Mutating a nanobody against a response regulatory domain-containing protein

The target, from a response regulatory domain-containing protein: MLKIFLVDDSGLVRRRLSALISALAGVVIVGESEEADTALACIHMTRADLVIVDPHLAGGNGMEIVESLARATPPVLTMVLTNHSGPAFRAACRRAGAGYFFDKTCEYELARDTIERLANGSTDKYAAEPTPCEPA

The starting nanobody: QVQLVESGGGLVQAGGSLRLSCAASRSAVSIFLIGWYRQAPGKQRELVADILRSGDAKYADSVKGRFTIARDNAKNTAYLQMNSLKPEDTAVYYCNAWVSGSSIEELWGQGTQVTVSS

In silico complex, binder last:
């Protein structure tokens, strides 16, 4: 069972993610948080395998989650899912230790496919650099 | 509004040293990544060095062993110590930071000229 923790301040986004994730075999949502303040403790208590995080949280400090999890012993895998998907921000998130990055306005299916692959034990390949939604 | 305040730079002979600094104008923001890019005339802007809040630093290959980046999180300030300067280090150096407050923002400094004469 891949244990997933959700961090996003949008109830709509969390409901959509829960619906997508609940359709997958081998995954379970072990917790949710709207705030960075308590998210790290809850993530560790639930022993989450994957944290799906939008760093743009009301109240700030969402990047602290990505940074802290990358430095944990053992590191906790993060997937950034956000509608602020420009190339510079993607690079900054990867520099901070994010394992995956997806645009939550148009890349939910890519995020789902990645979660499904992780639930099957495939962790080392990553076409995790998806094309932005905008036609550019 | 958060702004980056840069200092340092100038003219120096080859083999010399300079120290750049870059500070956020407000202490209420959290800088998770800060560093410098540089742009020489006719060349693309390139990363020189950056440093995470944790102290984990990354350097361009061309400056490894000569430049050292450090940060003081209490002051929201980063420092780039540039030693053994070469004429090819001549460029405008731009501070770049990613800050987390009520929103996440990318900030750029105005740039500081570094000129290394032979």
């Amino acid at each position: 069972m891949l244990k997933i923790f959700l961090v996003d301040d949008s109830g709509l986004v969390r409901r959509r993610l829960s619906a997508l994730i609940s359709a997958l075999a081998g995954v379970v949502i072990v917790g949710e948080s709207e705030e960075a303040d308590t998210a790290l403790a809850c993530i560790h208590m639930t022993r989450a395998d994957l944290v799906i995080v939008d760093p743009h949280l009301a109240g700030g400090n969402g990047m602290e989650i990505v940074e802290s999890l990358a430095r944990a012993t053992p590191p906790v895998l993060t997937m950034v899912l956000t509608n602020h998907s420009g190339p510079a921000f993607r690079a900054a998130c990867r520099r901070a230790g994010a394992g995956y990055f997806f645009d939550k306005t148009c890349e939910y299916e890519l995020a789902r496919d990645t979660i499904e692959r992780l639930a099957n034990g495939s962790t080392d390949k990553y076409a995790a650099e998806p094309t932005p939604c905008e036609p550019a | 509004q958060v702004q980056l305040v840069e200092s340092g730079g100038g003219l120096v002979q080859a083999g010399g040293s300079l120290r750049l600094s870059c500070a956020a104008s407000r202490s209420a923001v959290s800088i998770f990544l800060i560093g410098w890019y540089r742009q020489a005339p006719g060349k693309q802007r390139e990363l020189v060095a950056d440093i995470l809040r944790s102290g984990d630093a990354k350097y361009a290959d061309s400056v490894k062993g000569r430049f050292t980046i450090a940060r003081d999180n209490a002051k929201n300030t980063a420092y780039l110590q540039m030693n053994s300067l070469k004429p090819e280090d001549t460029a405008v150096y731009y501070c770049n930071a990613w800050v987390s407050g009520s929103s996440i923002e990318e900030l750029w400094g105005q740039g500081t000229q570094v000129t290394v004469s032979s």

The site spans a target loop around Pro55 and His56 and two helical stretches, one carrying Met63, Glu64, Glu67 and Arg71, the other Ala88, Phe89, Ala92, Arg95 and Ala96. The nanobody meets it with all three binding loops, CDR1 to CDR3. Residues are numbered sequentially along each chain, not by an antibody scheme.

All structures and outcomes here come from computation rather than experiment. Each variant is built on the current lead, the best nanobody so far.

Variant 1. Phe32Leu/Ala57Asn changes a CDR1 ring resting on target Met63 and Ala92, and a CDR2 alanine grazing target Arg95. With this pair, predicted binding comes out far weaker than for the starting design, which stays the lead. No reliable pose emerges. Lost aromatic packing is a plausible cause, though either mutation could contribute.

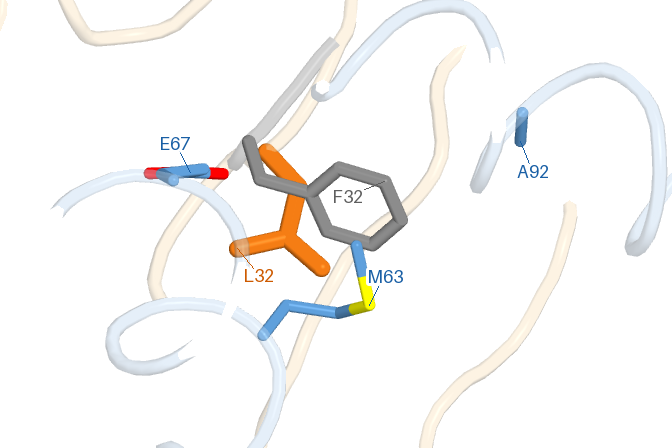
Phe32Leu overlaid on the earlier pose near target Met63, Glu67 and Ala92, with the old side chain gray, the new one orange and target residues blue. These views use one predicted model apiece and draw its polar contacts as dashes; only those that persist from model to model count as bonds in the text.

Variant 2. Ser103Arg/Glu105Arg alters two CDR3 residues that make no lasting target contact. Modelled binding improves, and both mutations are carried forward. Neither arginine settles on the target, but binder Phe32 now reaches target Ala96, and binder Ile104 reaches target Met63. The benefit may be indirect, through loop shape or overall charge.

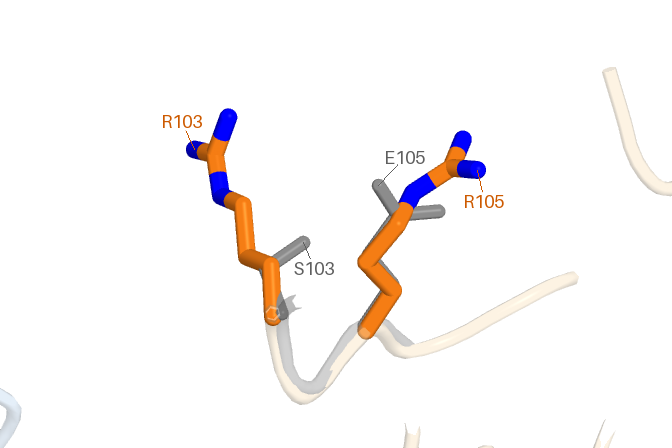
Ser103Arg/Glu105Arg, with no target residue near enough to draw.

Variant 3. Ile104Met replaces a CDR3 side chain nestled among target Pro55, His56, Met63 and Phe89. It is predicted to make the nanobody a much less potent binder than the current lead. The complex cannot be modelled with confidence. Methionine is also hydrophobic, so isoleucine's branched shape probably matters.

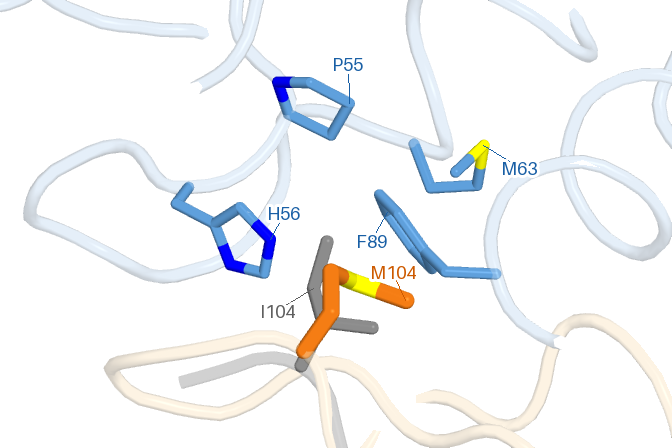
Ile104Met with target Pro55, His56, Met63 and Phe89.

Variant 4. Arg53Leu/Trp98Thr removes CDR2 salt bridges to target Glu64 and Glu67, and a CDR3 ring lying on target Ala88, Phe89 and Ala92. With these mutations, computed binding comes out far weaker. There is no dependable pose, and lost charge pairing cannot be separated from lost hydrophobic cover.

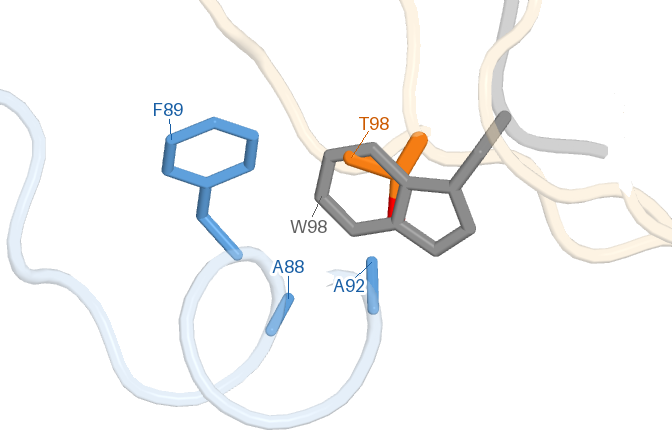
Trp98Thr with target Ala88, Phe89 and Ala92.

Variant 5. Trp98Tyr/Ser102Met puts a smaller ring at the same tryptophan position and replaces a CDR3 serine touching target Ala58. Predicted binding is severely impaired, and the nanobody's placement becomes uncertain. Tyrosine may cover the nonpolar patch less well, but the methionine could also be responsible.

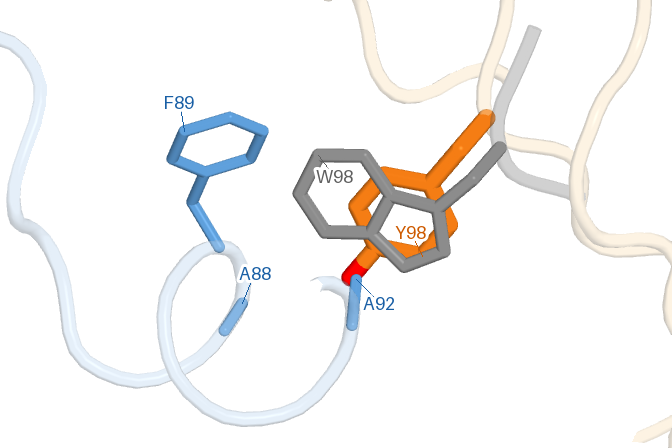
Trp98Tyr with target Ala88, Phe89 and Ala92.

Variant 6. Leu52Glu/Arg53Lys changes a CDR2 leucine lying against target Arg95 and Ala96, and the arginine paired with target Glu64 and Glu67. The pair is expected to leave the binder far less potent. No convincing pose is found. Burying glutamate may be costly, and lysine may not reproduce arginine's salt-bridge geometry.

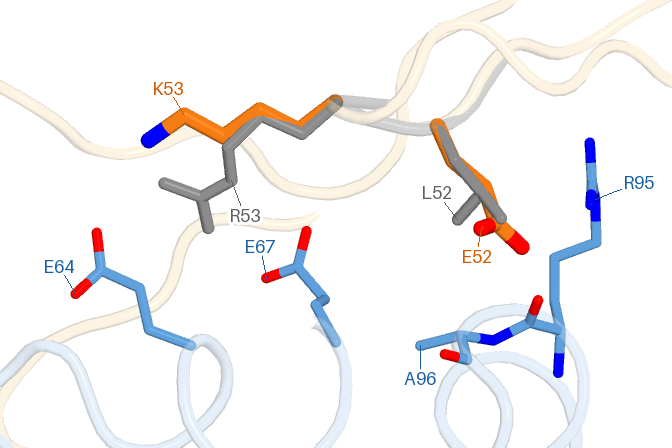
Leu52Glu/Arg53Lys overlaid on the earlier pose, with target Glu64, Glu67, Arg95 and Ala96.

Variant 7. Phe32Ile changes only the ring covering target Met63, Ala92 and Ala96. With isoleucine there, predicted binding comes out far weaker than for the current lead, with no trustworthy pose. Like variant 1, this suggests that a smaller aliphatic group cannot replace the broad aromatic face.

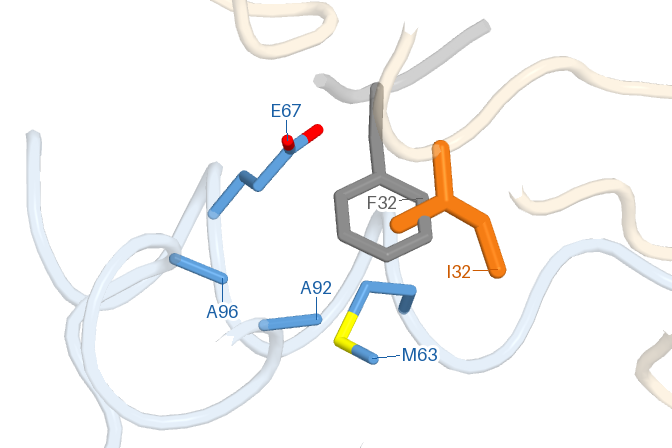
Phe32Ile with target Met63, Glu67, Ala92 and Ala96.

Variant 8. Asp56Gly removes a CDR2 aspartate that holds target Arg95 by a salt bridge and a backbone hydrogen bond. Computed binding is impaired. The backbone bond survives while the salt bridge goes, which points to a useful charge pair, although glycine's flexibility may also cost something.

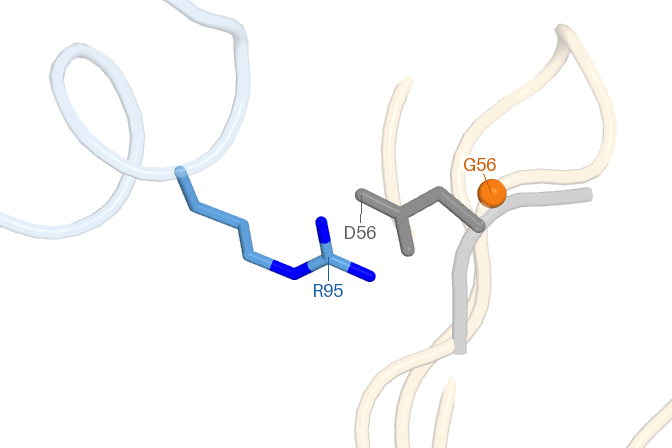
Asp56Gly beside target Arg95.

Variant 9. Ala28Ser/Gly101Ser changes a CDR1 alanine without stable target contact and a CDR3 glycine brushing target Gly60 and Asn61. The pair is predicted to render the binder more potent, and both join the current lead. Ser28 still has no steady partner, and Ser101 only skims target Leu57 and Gly60, so the contacts do not explain the gain.

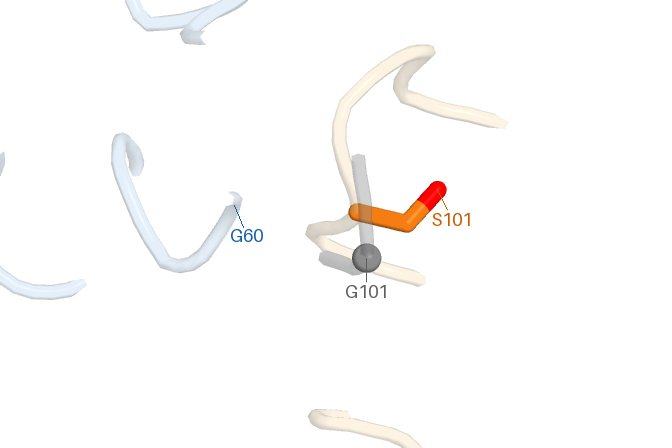
Gly101Ser beside target Gly60.

Variant 10. Lys58Asp reverses the charge of a CDR2 residue lying against target Arg95. With aspartate, modelled binding comes out far weaker, and no reliable pose remains. An acid near arginine looks attractive on paper, but lysine's long chain may supply packing that aspartate cannot. The new charge might also repel binder Asp50 and Asp56.

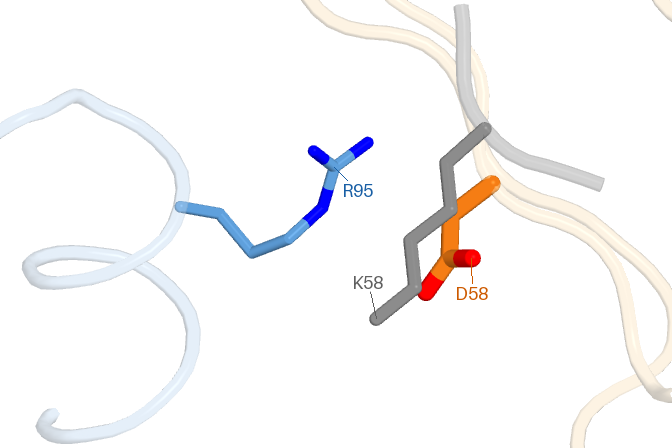
Lys58Asp beside target Arg95.

Variant 11. Ile31Val/Arg103Ser trims a CDR1 residue with no persistent target contact and reverts an arginine that now grazes target His56. Predicted binding is greatly impaired. Neither new residue engages the target. Binder Ser100 loses its packing on target Met63 and its hydrogen bond to that residue's backbone, while binder Ser102 leaves target Ala58. Either mutation may have shifted CDR3.

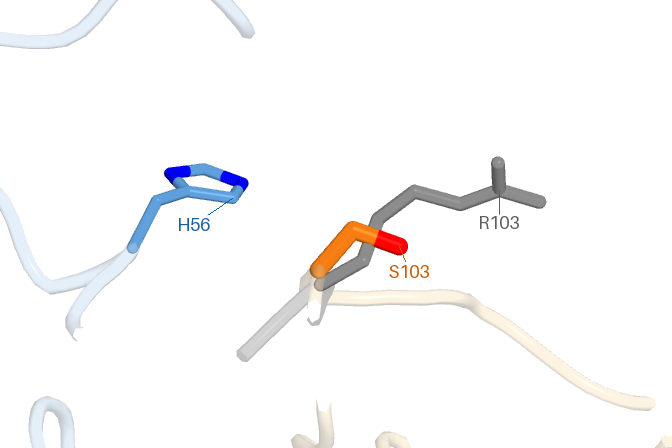
Arg103Ser beside target His56.

Variant 12. Ile104Arg puts a charge where isoleucine meets target Pro55, His56, Met63 and Phe89. It is expected to make the binder far less potent, and no credible complex results. A long, charged side chain probably fits this largely nonpolar patch poorly.

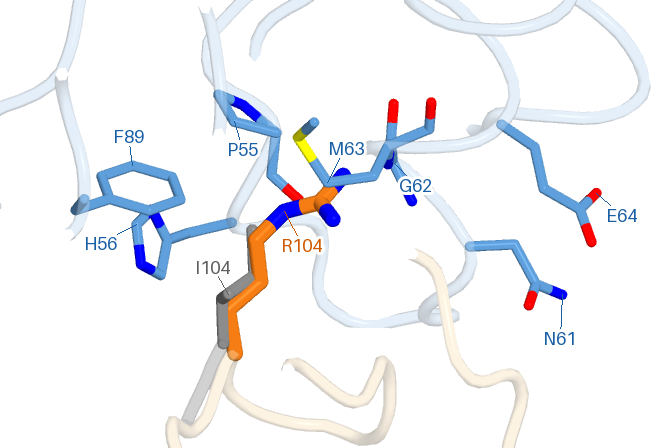
Ile104Arg overlaid on the earlier pose, among target residues including Pro55, His56, Met63 and Phe89.

Variant 13. Ser102Leu/Ile104Thr enlarges the serine next to target Ala58 and swaps that same isoleucine for a smaller, polar residue. With both, computed binding comes out far weaker, and the pose is unresolved. Threonine keeps the branch but loses nonpolar surface, a likely cost, though the leucine may contribute.

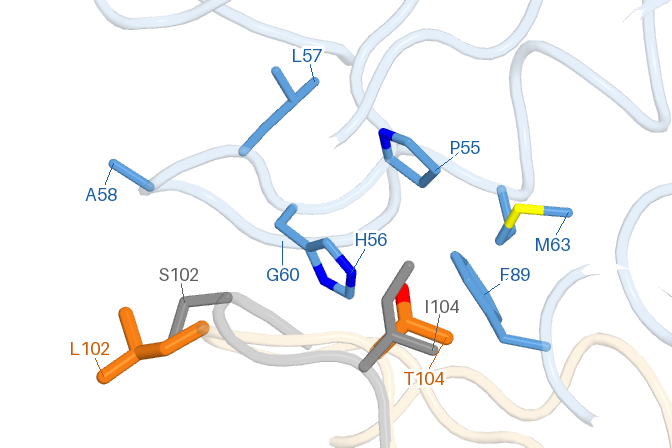
Ser102Leu/Ile104Thr among target residues including Pro55, His56, Ala58, Met63 and Phe89.

Variant 14. Ser54Asn/Arg103Asn changes a CDR2 serine resting on target Arg71 and the arginine skimming target His56. Modelled binding is strongly impaired. Asn54 still meets target Arg71, but Asn103 has no stable contact. Binder Arg53 stops packing against target Glu67, and binder Ser100 loses its hold on target Met63. Variant 11 shares the latter loss, hinting that Arg103 supports CDR3, though neither variant isolates it.

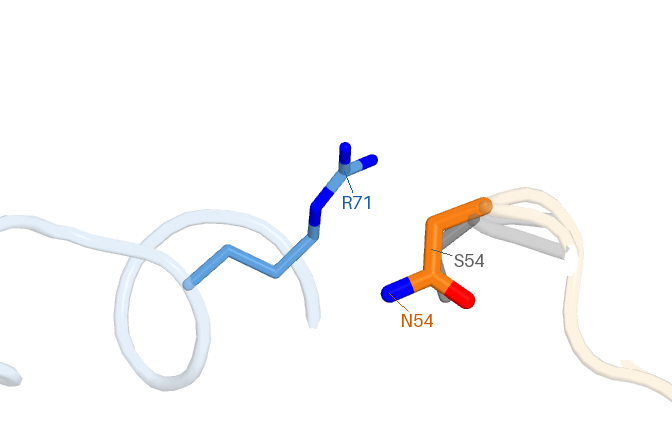
Ser54Asn beside target Arg71.

Variant 15. Ser54Leu changes only the serine against target Arg71. It is predicted to render the binder less potent than the current lead. Leu54 makes packing contacts and backbone hydrogen bonds with target Glu67 and Arg71, and binder Ser100 gains a bond to the backbone of target Gly60. However, Ser100 releases target Met63, and binder Arg53 loses its packing on target Glu67. The extra bulk may displace more useful contacts than it adds.

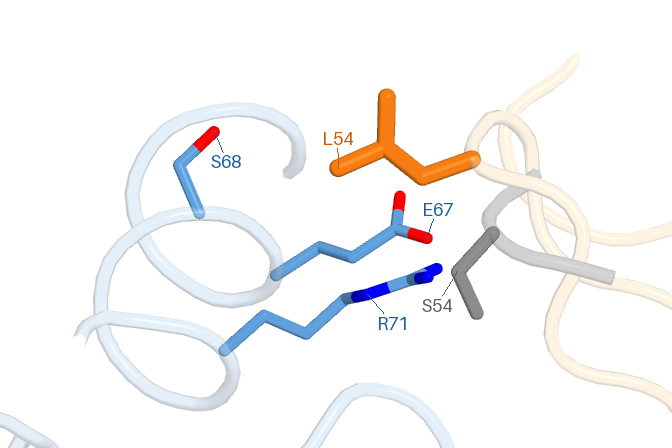
Ser54Leu with target Glu67, Ser68 and Arg71.

Variant 16. Asp50Ser removes a CDR2 salt bridge to target Arg95. With serine, predicted binding comes out stronger, and this becomes the current lead. Ser50 hydrogen-bonds to target Arg95, including a backbone bond. Binder Ser54 gains a hydrogen bond to target Arg71, and binder Ser100 one to the backbone of target Gly60, while binder Ser102 leaves target Ala58. With binder Asp56 already pairing with Arg95, a neutral partner may be cheaper to bury than another acid.

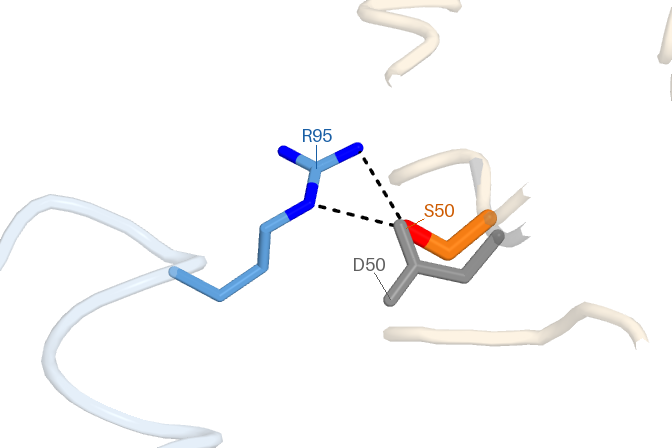
Asp50Ser beside target Arg95.

Variant 17. Ser54Ile replaces the serine that now both touches and hydrogen-bonds to target Arg71. Computed binding is impaired. Isoleucine keeps the packing but loses the hydrogen bond. Taken with the asparagine and leucine variants, this suggests a preference for a small polar residue.

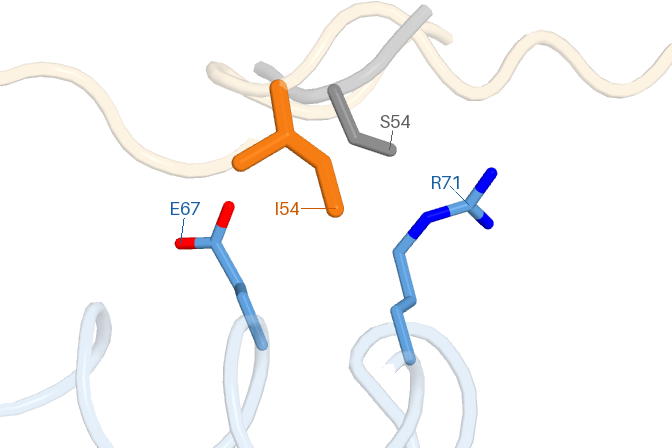
Ser54Ile with target Glu67 and Arg71.

Variant 18. Ser30Thr adds a methyl group to a CDR1 serine lightly touching target Gly60 and Glu64. It is expected to leave the binder far less potent. Thr30 has no lasting target contact, and binder Ser100 no longer lies against target Met63. These small changes do not readily explain so large a drop.

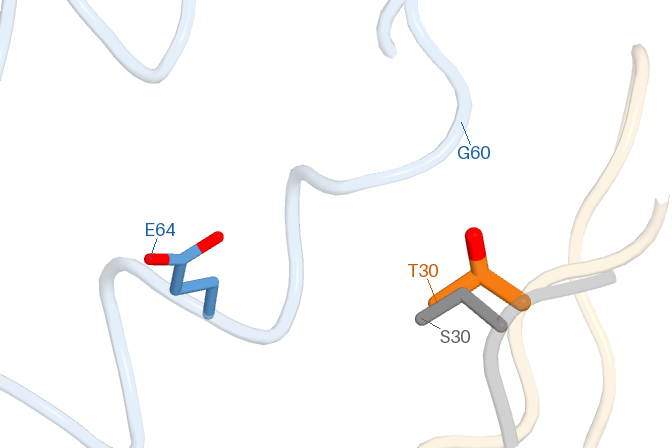
Ser30Thr with target Gly60 and Glu64.

The best design is variant 16, which carries Ala28Ser/Asp50Ser/Gly101Ser/Ser103Arg/Glu105Arg. It has a confidently modelled interface and is predicted to bind far better than the starting nanobody.

Its sequence: QVQLVESGGGLVQAGGSLRLSCAASRSSVSIFLIGWYRQAPGKQRELVASILRSGDAKYADSVKGRFTIARDNAKNTAYLQMNSLKPEDTAVYYCNAWVSSSRIRELWGQGTQVTVSS

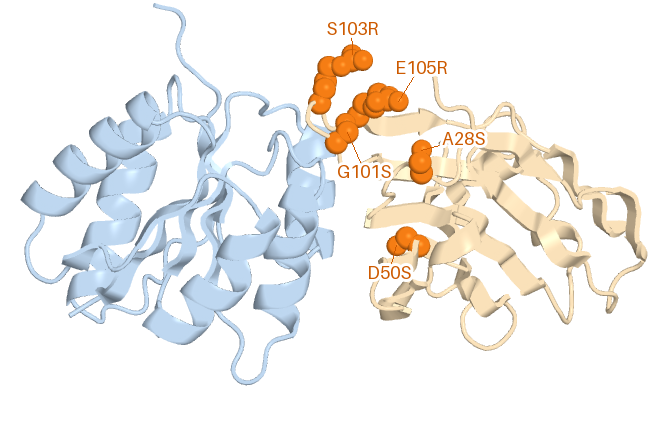
The final complex, with the target pale blue, the binder pale orange and side chains that differ from the start as orange spheres.

Against this target, the predictions favor closely fitting hydrophobic side chains: phenylalanine at binder position 32 over target Met63, Ala92 and Ala96, and isoleucine at 104 against target Pro55, His56, Met63 and Phe89. Tryptophan at 98, on target Ala88, Phe89 and Ala92, and leucine at 52 also appear important, although that evidence comes only from paired mutations.

On the charged part of the site, they favor binder Arg53 facing target Glu64 and Glu67, and binder Asp56 bridging target Arg71 and Arg95. Small hydrogen-bonding serines suit binder positions 50 and 54, while binder Leu33, Leu52 and Lys58 pack around target Arg95. Binder Ser100, which meets target Gly60 and Met63, and the CDR3 arginines are worth keeping, the latter probably for indirect reasons.

The predictions disfavor aliphatic replacements for binder Phe32, changes to Ile104, aspartate at 58, glycine at 56, and added bulk at 54 or 30.